The target was the TonB C-terminal domain-containing protein from Avrilella dinanensis.

Target sequence: MRMIFAFLLLILSTDVSAQQDSVYVQTEVIVPETVTDSVDVPIRTNARFDKGLRAFRNYIAENFNFHNVNIEELNLDPQQAYYTVYLLFDIDENGNPQNFKPVNSTKENSVYKEAVRVVKSSRWVPATQNGKPISQTFSVPVSVYVEDLLGK

Starting minibinder: NKEEEIIELLEIFIEAFEKFMKEHGFDDDDDLDDYAFIIDKDDDDLEISPYDDDDGFVFTFYSNDGKTAFYYSQ

The predicted pose of the binder on its target:
Amino acid sequence: MRMIFAFLLLILSTDVSAQQDSVYVQTEVIVPETVTDSVDVPIRTNARFDKGLRAFRNYIAENFNFHNVNIEELNLDPQQAYYTVYLLFDIDENGNPQNFKPVNSTKENSVYKEAVRVVKSSRWVPATQNGKPISQTFSVPVSVYVEDLLGK
Amino acid sequence: NKEEEIIELLEIFIEAFEKFMKEHGFDDDDDLDDYAFIIDKDDDDLEISPYDDDDGFVFTFYSNDGKTAFYYSQ
């Protein structure tokens, strides 16, 4: 007798709606079905930093140079634990990071520029669609401790 | 123009996501920067998905008819 894996899909919608057209959060548990149709859905793999996101986070931390940061431009809140910038960039068909933009209304400051420098030096396995390399767009956080920015 | 719209929607999504993470206790040092988002833009749709290279929860964020929504699962 073949065992069939069944996941329970629990769809729990919580609308955090202050206004129409706002972003809302939904919580759901996906019940995987073992039955798969052969619909013409493209087979896609995501771009990947070697050994995954934790390795990427460690790569950034190991290569981030605080000497490249001008703290005077950051308007730091000393009570804040972390200063975070978000990057928006492509991993191209060759696995190279390209086309960097800041996110979160974060200005192009020296933390952002140092994060870009480090990420730009990274190498990725490119995304694929039906076995062919494709460009894929990412947004990632880069956080630094405010204590470290303030010089210890 | 569309790039500016993408960035604005992404900012809104990130604010909501960070609030969600904090409310559910996913904001400790072990979870710091332990995520990324995949951005998929079609003609009329914007989808923001959590990058997930492990088992866990996945958010799917998309813009439909100029509105925004996202979903996650665990």

All structures and outcomes described here were computed, and remain predictions that no measurement has checked.

The first candidate, E18D+F37H+Y51D+F70L, was predicted to bind far worse than the starting design, which stayed the template for further substitutions. Binder Tyr51 had lain against target Asn46, Leu53 and Phe138, and binder Glu18 had hydrogen-bonded to target Tyr86. Aspartate may have been too polar for the former site and too short for the latter, but no reliable pose emerged to show this.

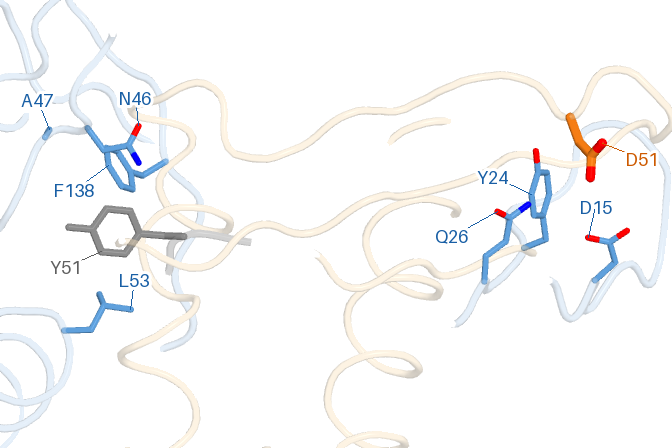
Y51D overlaid on the template's pose near target Asn46, Leu53 and Phe138, with the old side chain gray, the new one orange and target residues blue. In every panel, a dashed line is a polar contact in that particular model; a bond that most other predictions lack is treated as absent in the text.

Under E3A+E11L, the modelled interaction was strongly disfavoured. Binder Glu3 had formed a salt bridge with target Lys101, and binder Glu11 had hydrogen-bonded to target Ser105. Nonpolar side chains can do neither, which may explain why the candidate could not be placed with confidence.

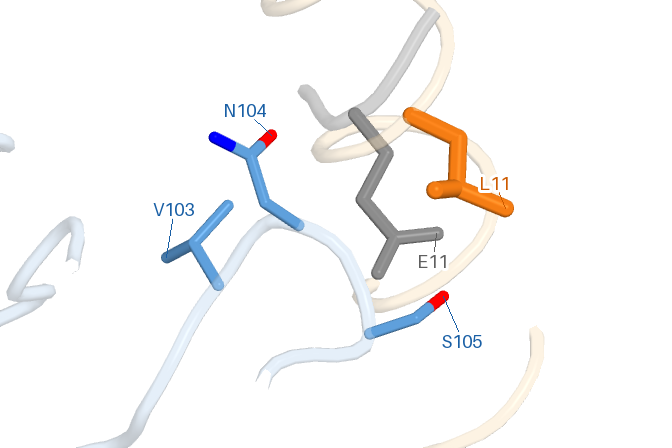
E11L on the template's pose, beside target Val103, Asn104 and Ser105.

Once I7L+A16E was made, the predicted interaction was badly undermined. Binder Ile7 and Ala16 had only grazed the target, around Leu88 and Val23 respectively. Leu7 still grazed it and Glu16 made no lasting contact, but the binder shifted and its Leu32 lost a backbone hydrogen bond to target Arg57. The faint contacts at the substituted positions did not explain so large an effect.

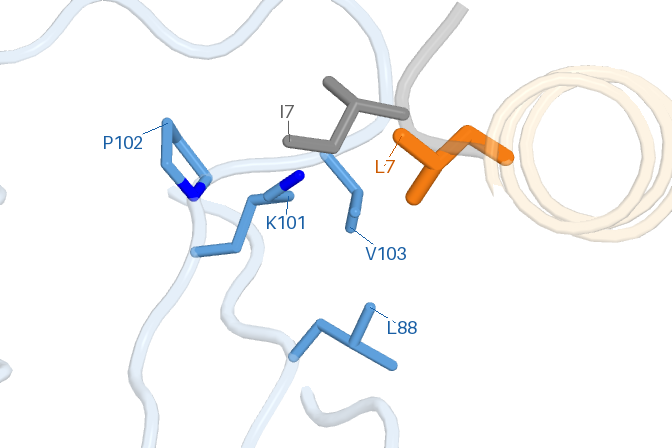
I7L with target Leu88, Lys101, Pro102 and Val103.

Following L10W+F70Y, the target was expected to be bound far worse than by the template. Leu10, in the binder's first helix, had rested on target Val103 and Ser139, and binder Phe70 on target Val23 and Tyr24. Either larger side chain might have crowded its site, although the new pose was too uncertain to tell.

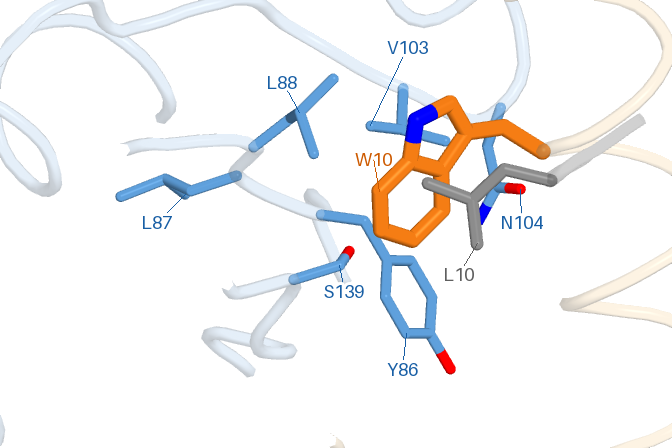
L10W on the template's pose, near target Leu88, Val103 and Ser139.

The binder was next changed by D30Y+I39L, and a severe impairment of predicted binding followed. Binder Asp30 and Ile39 had hydrogen-bonded through their backbones to target Arg57 and Thr137 respectively. Leucine favours strands less than the beta-branched isoleucine does, so it may have loosened the pairing with the target's strand. No dependable pose was found.

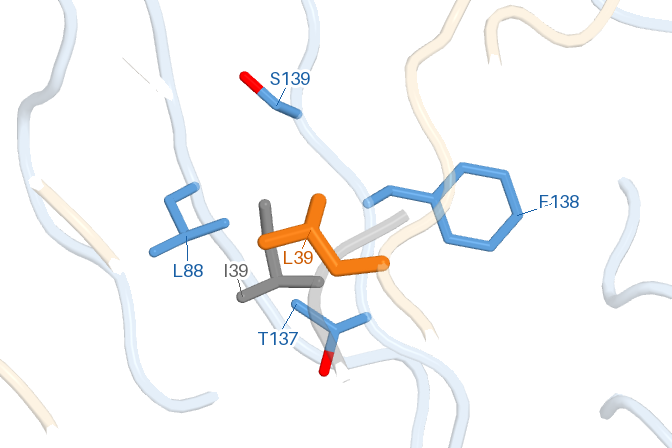
I39L with target Thr137, Phe138 and Ser139.

According to the prediction, D33N+Y35F+D53E+Y71F bound far worse than the template. Binder Phe35 lacked the hydroxyl with which tyrosine had bonded to target Tyr86, and binder Glu53 lost the aspartate's hydrogen bond to the backbone of target Leu53. In the shifted pose, binder Asn33 still reached target Arg57 and Ser143 but no longer Pro141 or Val142, while binder Phe71 only brushed target Gln26.

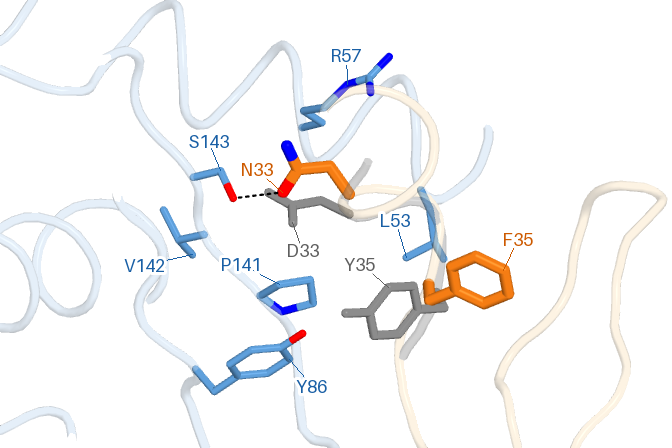
D33N+Y35F with target Arg57, Tyr86, Pro141 and Ser143.

Under I38V+T68Y, the computed interaction was heavily disfavoured. Ile38, in the binder's first strand, had sat against target Asn46, Gln136 and Phe138, whereas binder Thr68 had no regular partner. Valine may have underfilled the first site, or tyrosine added awkward bulk at the second; the placement was too doubtful to decide.

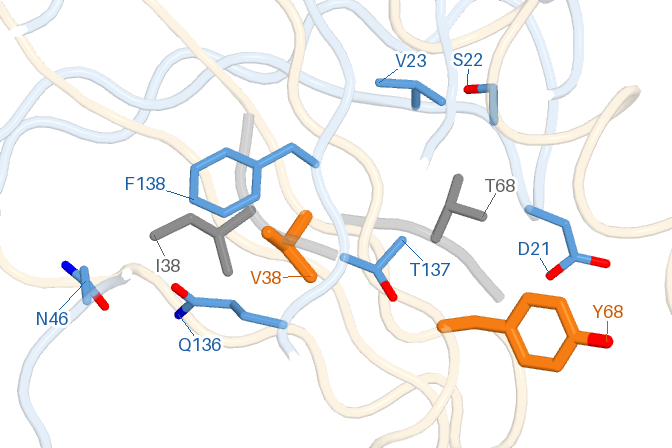
I38V+T68Y on the template's pose, with target Val23, Asn46, Gln136 and Phe138.

Once I14M+I39F was introduced, the modelled interaction was greatly weakened. Binder Ile14 had nestled against target Tyr86 and Val103, and binder Ile39 against target Thr137. No convincing pose remained. As with leucine earlier, position 39 had lost its beta branch, a possible shared cause.

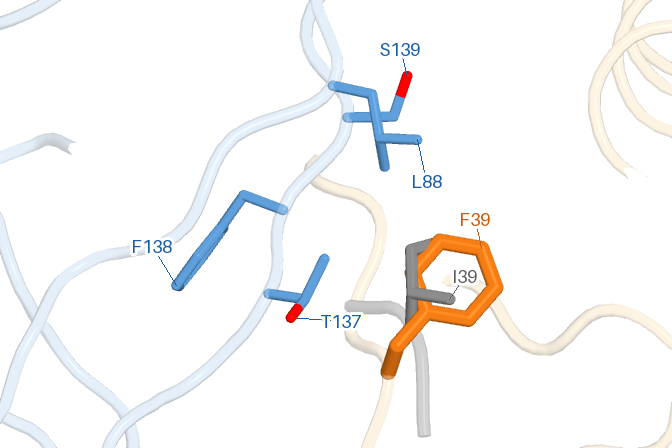
I39F on the template's pose, beside target Leu88, Thr137 and Ser139.

Following D29P+D33N, the target was predicted to be bound far better, and this candidate became the template. In the binder's second helix, Asp29 had hydrogen-bonded to target Tyr82; Pro29 instead lay against target Tyr82, Ser143, Val144 and Tyr145. Proline's nonpolar ring often sits well on aromatic faces, which probably suited this patch. Binder Asn33 kept contact with target Arg57 and a hydrogen bond to the backbone of target Ser143. As the pose shifted, binder Asp30 gained a hydrogen bond to target Tyr145, while binder Tyr35 lost its bond to target Tyr86. Neither substitution was tried alone, so the gain belonged to the pair.

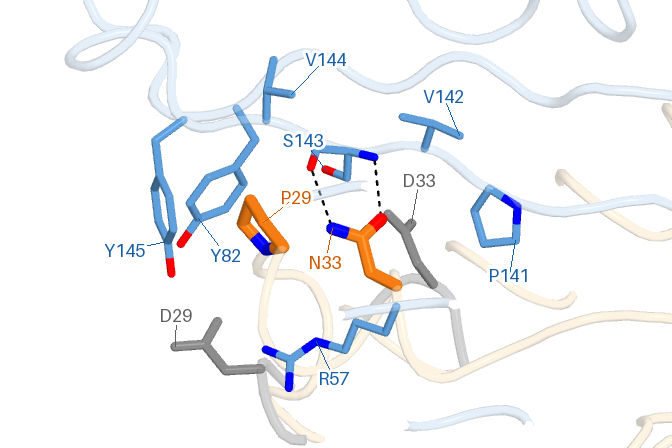
D29P+D33N with target Arg57, Tyr82, Ser143 and Tyr145.

The new template was changed by E11V+N33D, and the computed result was a large impairment, with no trustworthy pose. Valine could not replace the hydrogen bond from binder Glu11 to the backbone of target Asn104. Because that loss accompanied the return to aspartate, the value of binder Asn33 stayed unresolved.

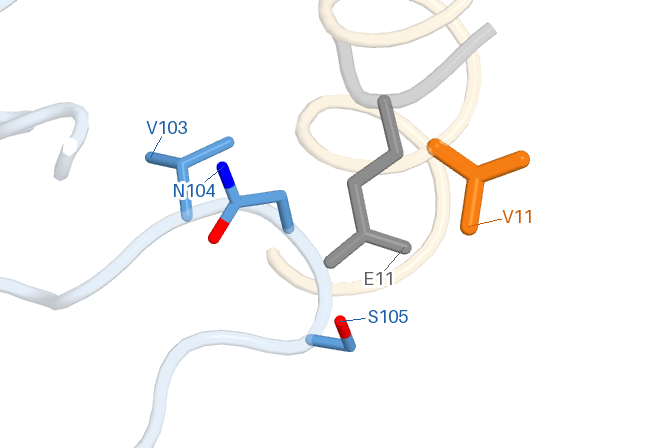
E11V on the template's pose, beside target Val103, Asn104 and Ser105.

By the prediction, P29S+D30E bound much worse than the template. Serine offered little to replace the ring of binder Pro29 against target Tyr82 and Tyr145, and the longer glutamate may have misplaced the carboxylate with which binder Asp30 had reached the latter tyrosine. Without a credible pose, both explanations remained inferences.

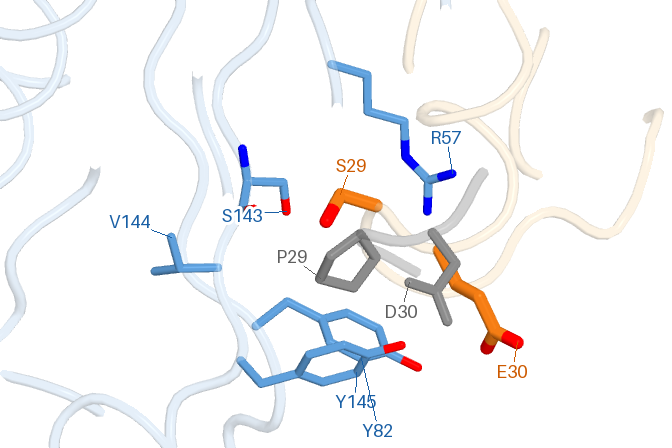
P29S+D30E on the template's pose, with target Arg57, Tyr82 and Tyr145.

Under D34E+K67F, interaction was expected to be sharply disfavoured. Binder Asp34 had formed a salt bridge with target Arg57, and binder Lys67 had merely skimmed target Thr27. Glutamate kept the charge, so these contacts gave no clear reason why the candidate found no settled position.

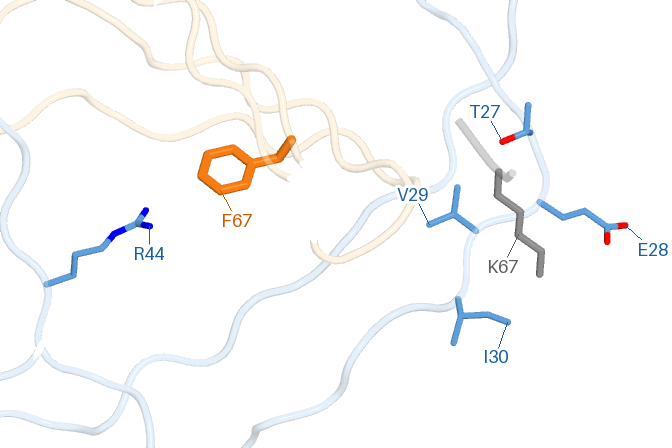
K67F on the template's pose, near target Thr27, Glu28 and Arg44.

Once F37E+Y51F was made, the predicted interaction was severely undermined, and the pose became uncertain. Binder Phe37 had paired backbone to backbone with target Ser139, and glutamate may have supported that strand less well. Binder Phe51 retained the ring that had met target Leu53 and Phe138, though its missing hydroxyl could also have mattered.

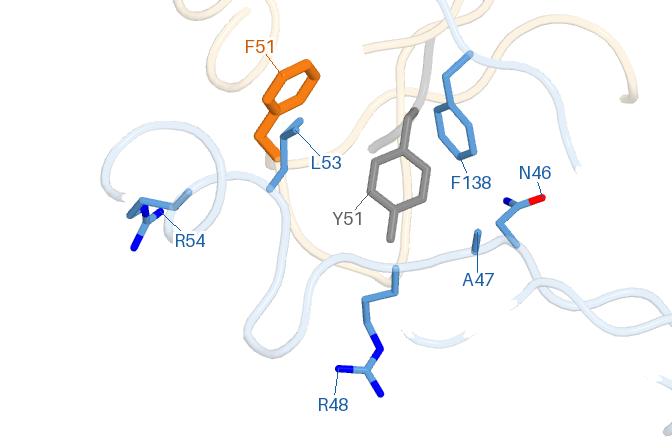
Y51F on the template's pose, with target Asn46, Ala47, Leu53 and Phe138.

Following I6A+A36S, the target was bound far worse in the model than by the template. Binder Ile6 had lightly touched target Leu88, and binder Ala36 had rested on target Leu53. A serine hydroxyl was plausibly unwelcome in such nonpolar surroundings, but there was no firm pose to inspect.

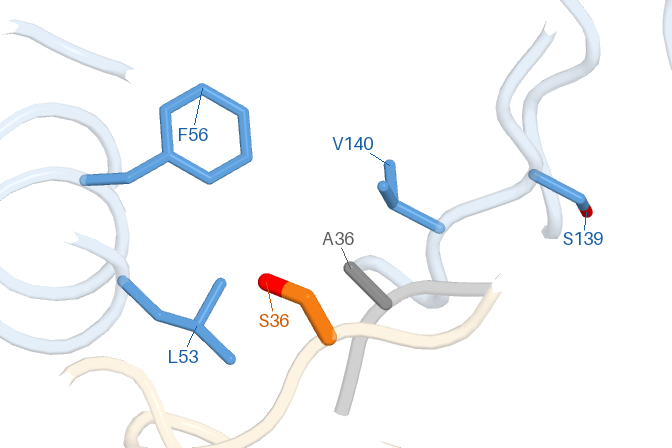
A36S on the template's pose, near target Leu53, Phe56 and Val140.

The binder was then changed by A36L+D53E+Y71K+Y72V. Predicted binding was enhanced, and the candidate became the template. Where binder Ala36 had reached only target Leu53, Leu36 also met Phe56, Phe138 and Val140, apparently filling a hydrophobic hollow between the target's helix and strand. Binder Lys71 came to lie on target Tyr24, binder Val72 brushed target Gln26, and binder Glu53 had no persistent partner. Target Arg57 gained hydrogen bonds from binder Asn33 and lost its salt bridge with binder Asp34. The added nonpolar burial was a plausible reason for the gain, though no candidate isolated it.

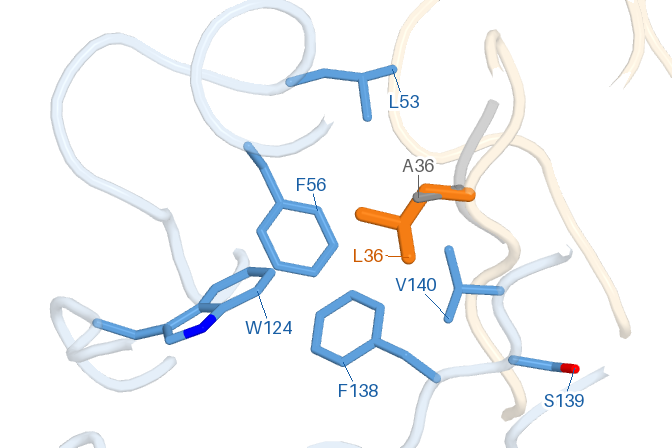
A36L with target Leu53, Phe56, Phe138 and Val140.

According to the prediction, D30N+Y51N bound far worse than this template. Binder Asp30 had hydrogen-bonded to target Tyr145, while binder Tyr51 had covered target Leu53 and Phe138 and bonded to the backbone of Ala47. Asparagine probably lacked both the surface and the reach to stand in for tyrosine, and the candidate could not be reliably placed.

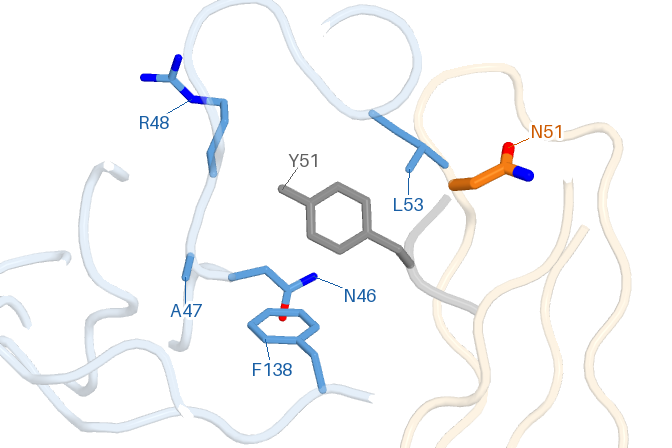
Y51N on the template's pose, with target Asn46, Ala47, Leu53 and Phe138.

Under E3R+P29S+L36Y+F37R, the modelled interaction was strongly disfavoured, leaving no clear pose. Binder Arg3 reversed the charge facing target Lys101, and binder Ser29 removed the ring that had met target Tyr82 and Tyr145. In the binder's first strand, Tyr36 may have been too large or polar for the hollow, and Arg37 put a charge where phenylalanine had touched target Pro141.

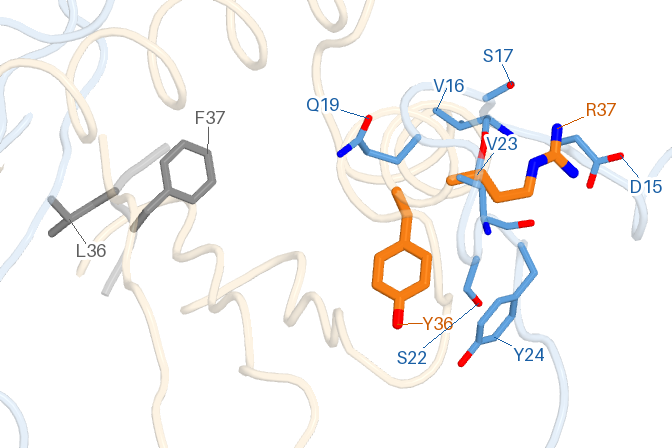
L36Y+F37R on the template's pose, with target Gln19, Ser22, Val23 and Tyr24.

Once I7W+P29V was made, the computed interaction was much weakened. Binder Ile7 had by then settled against target Leu88, where tryptophan may not have fitted. Binder Val29 was nonpolar but lacked proline's ring and backbone restraint, so shape may have mattered there too. The resulting pose was unreliable.

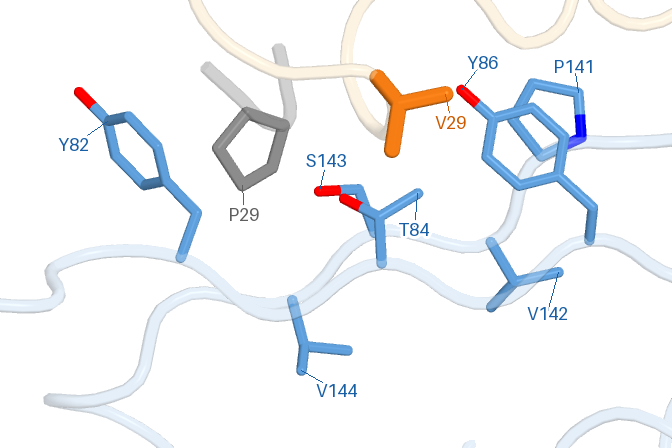
P29V on the template's pose, near target Tyr82, Ser143 and Val144.

Following D28F+D40Y, the target was expected to be bound far worse than by the template. Binder Phe28 lay against target Tyr82, as aspartate had, but binder Tyr40 gave up the salt bridge to target Arg44 and scarcely reached that residue. The binder shifted: its Leu32 gained contact with target Tyr86 and Pro141, while its Pro29 and Asp30 lost their packing against target Val144 and Tyr145 respectively.

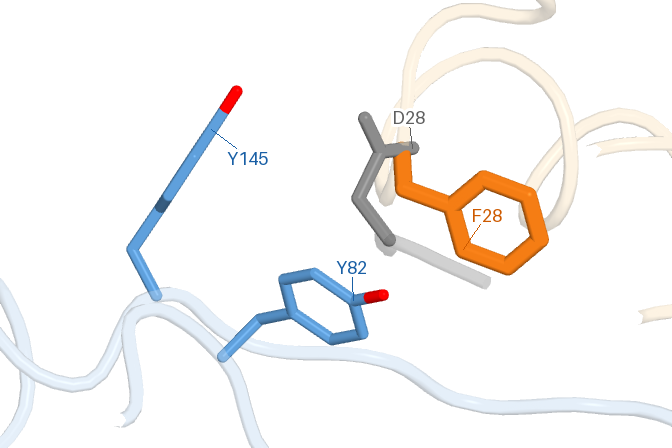
D28F with target Tyr82 and Tyr145.

The best design overall carried D29P+D33N+A36L+D53E+Y71K+Y72V. It had a confidently modelled interface and was predicted to bind far better than the start.

Final sequence: NKEEEIIELLEIFIEAFEKFMKEHGFDDPDDLNDYLFIIDKDDDDLEISPYDEDDGFVFTFYSNDGKTAFKVSQ

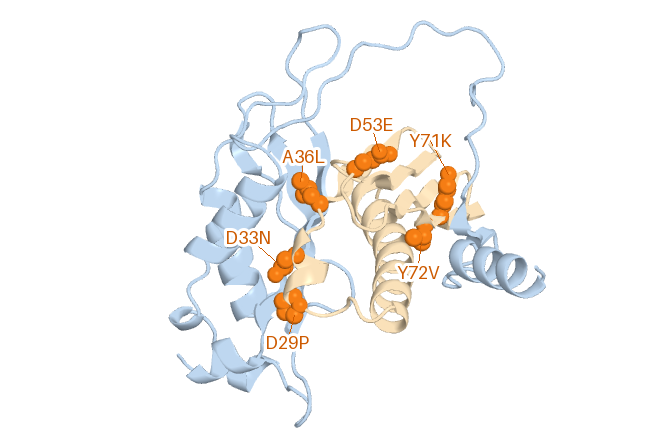
The final complex, with the target pale blue, the binder pale orange and side chains that differ from the start as orange spheres.

Since substitutions always came in groups, preferences at single positions were inferred. The predictions favoured a binder strand paired with target Thr137 and Ser139 through the strand-forming Phe37, Ile38 and Ile39. Beside these, they favoured a medium-sized aliphatic Leu36 in the target's hollow at Leu53, Phe56, Phe138 and Val140, with binder Tyr51 supplying a ring and a hydroxyl nearby. In the binder's second helix, they favoured Pro29 and a short, polar Asp30 at the target's Tyr82 and Tyr145 patch, and Asn33 hydrogen-bonding to target Arg57 and Ser143.

The first helix fared best with aliphatic Ile6, Ile7, Leu10 and Ile14 over target Tyr86, Leu88 and Val103. Acidic binder residues completed the modelled interface: Glu3, Glu11, Glu18 and Asp40 faced target Lys101, Asn104, Tyr86 and Arg44 respectively. The predictions argued against removing those acids, putting polar groups on the hydrophobic patches, or swapping fitted aliphatic side chains for bulky aromatic ones.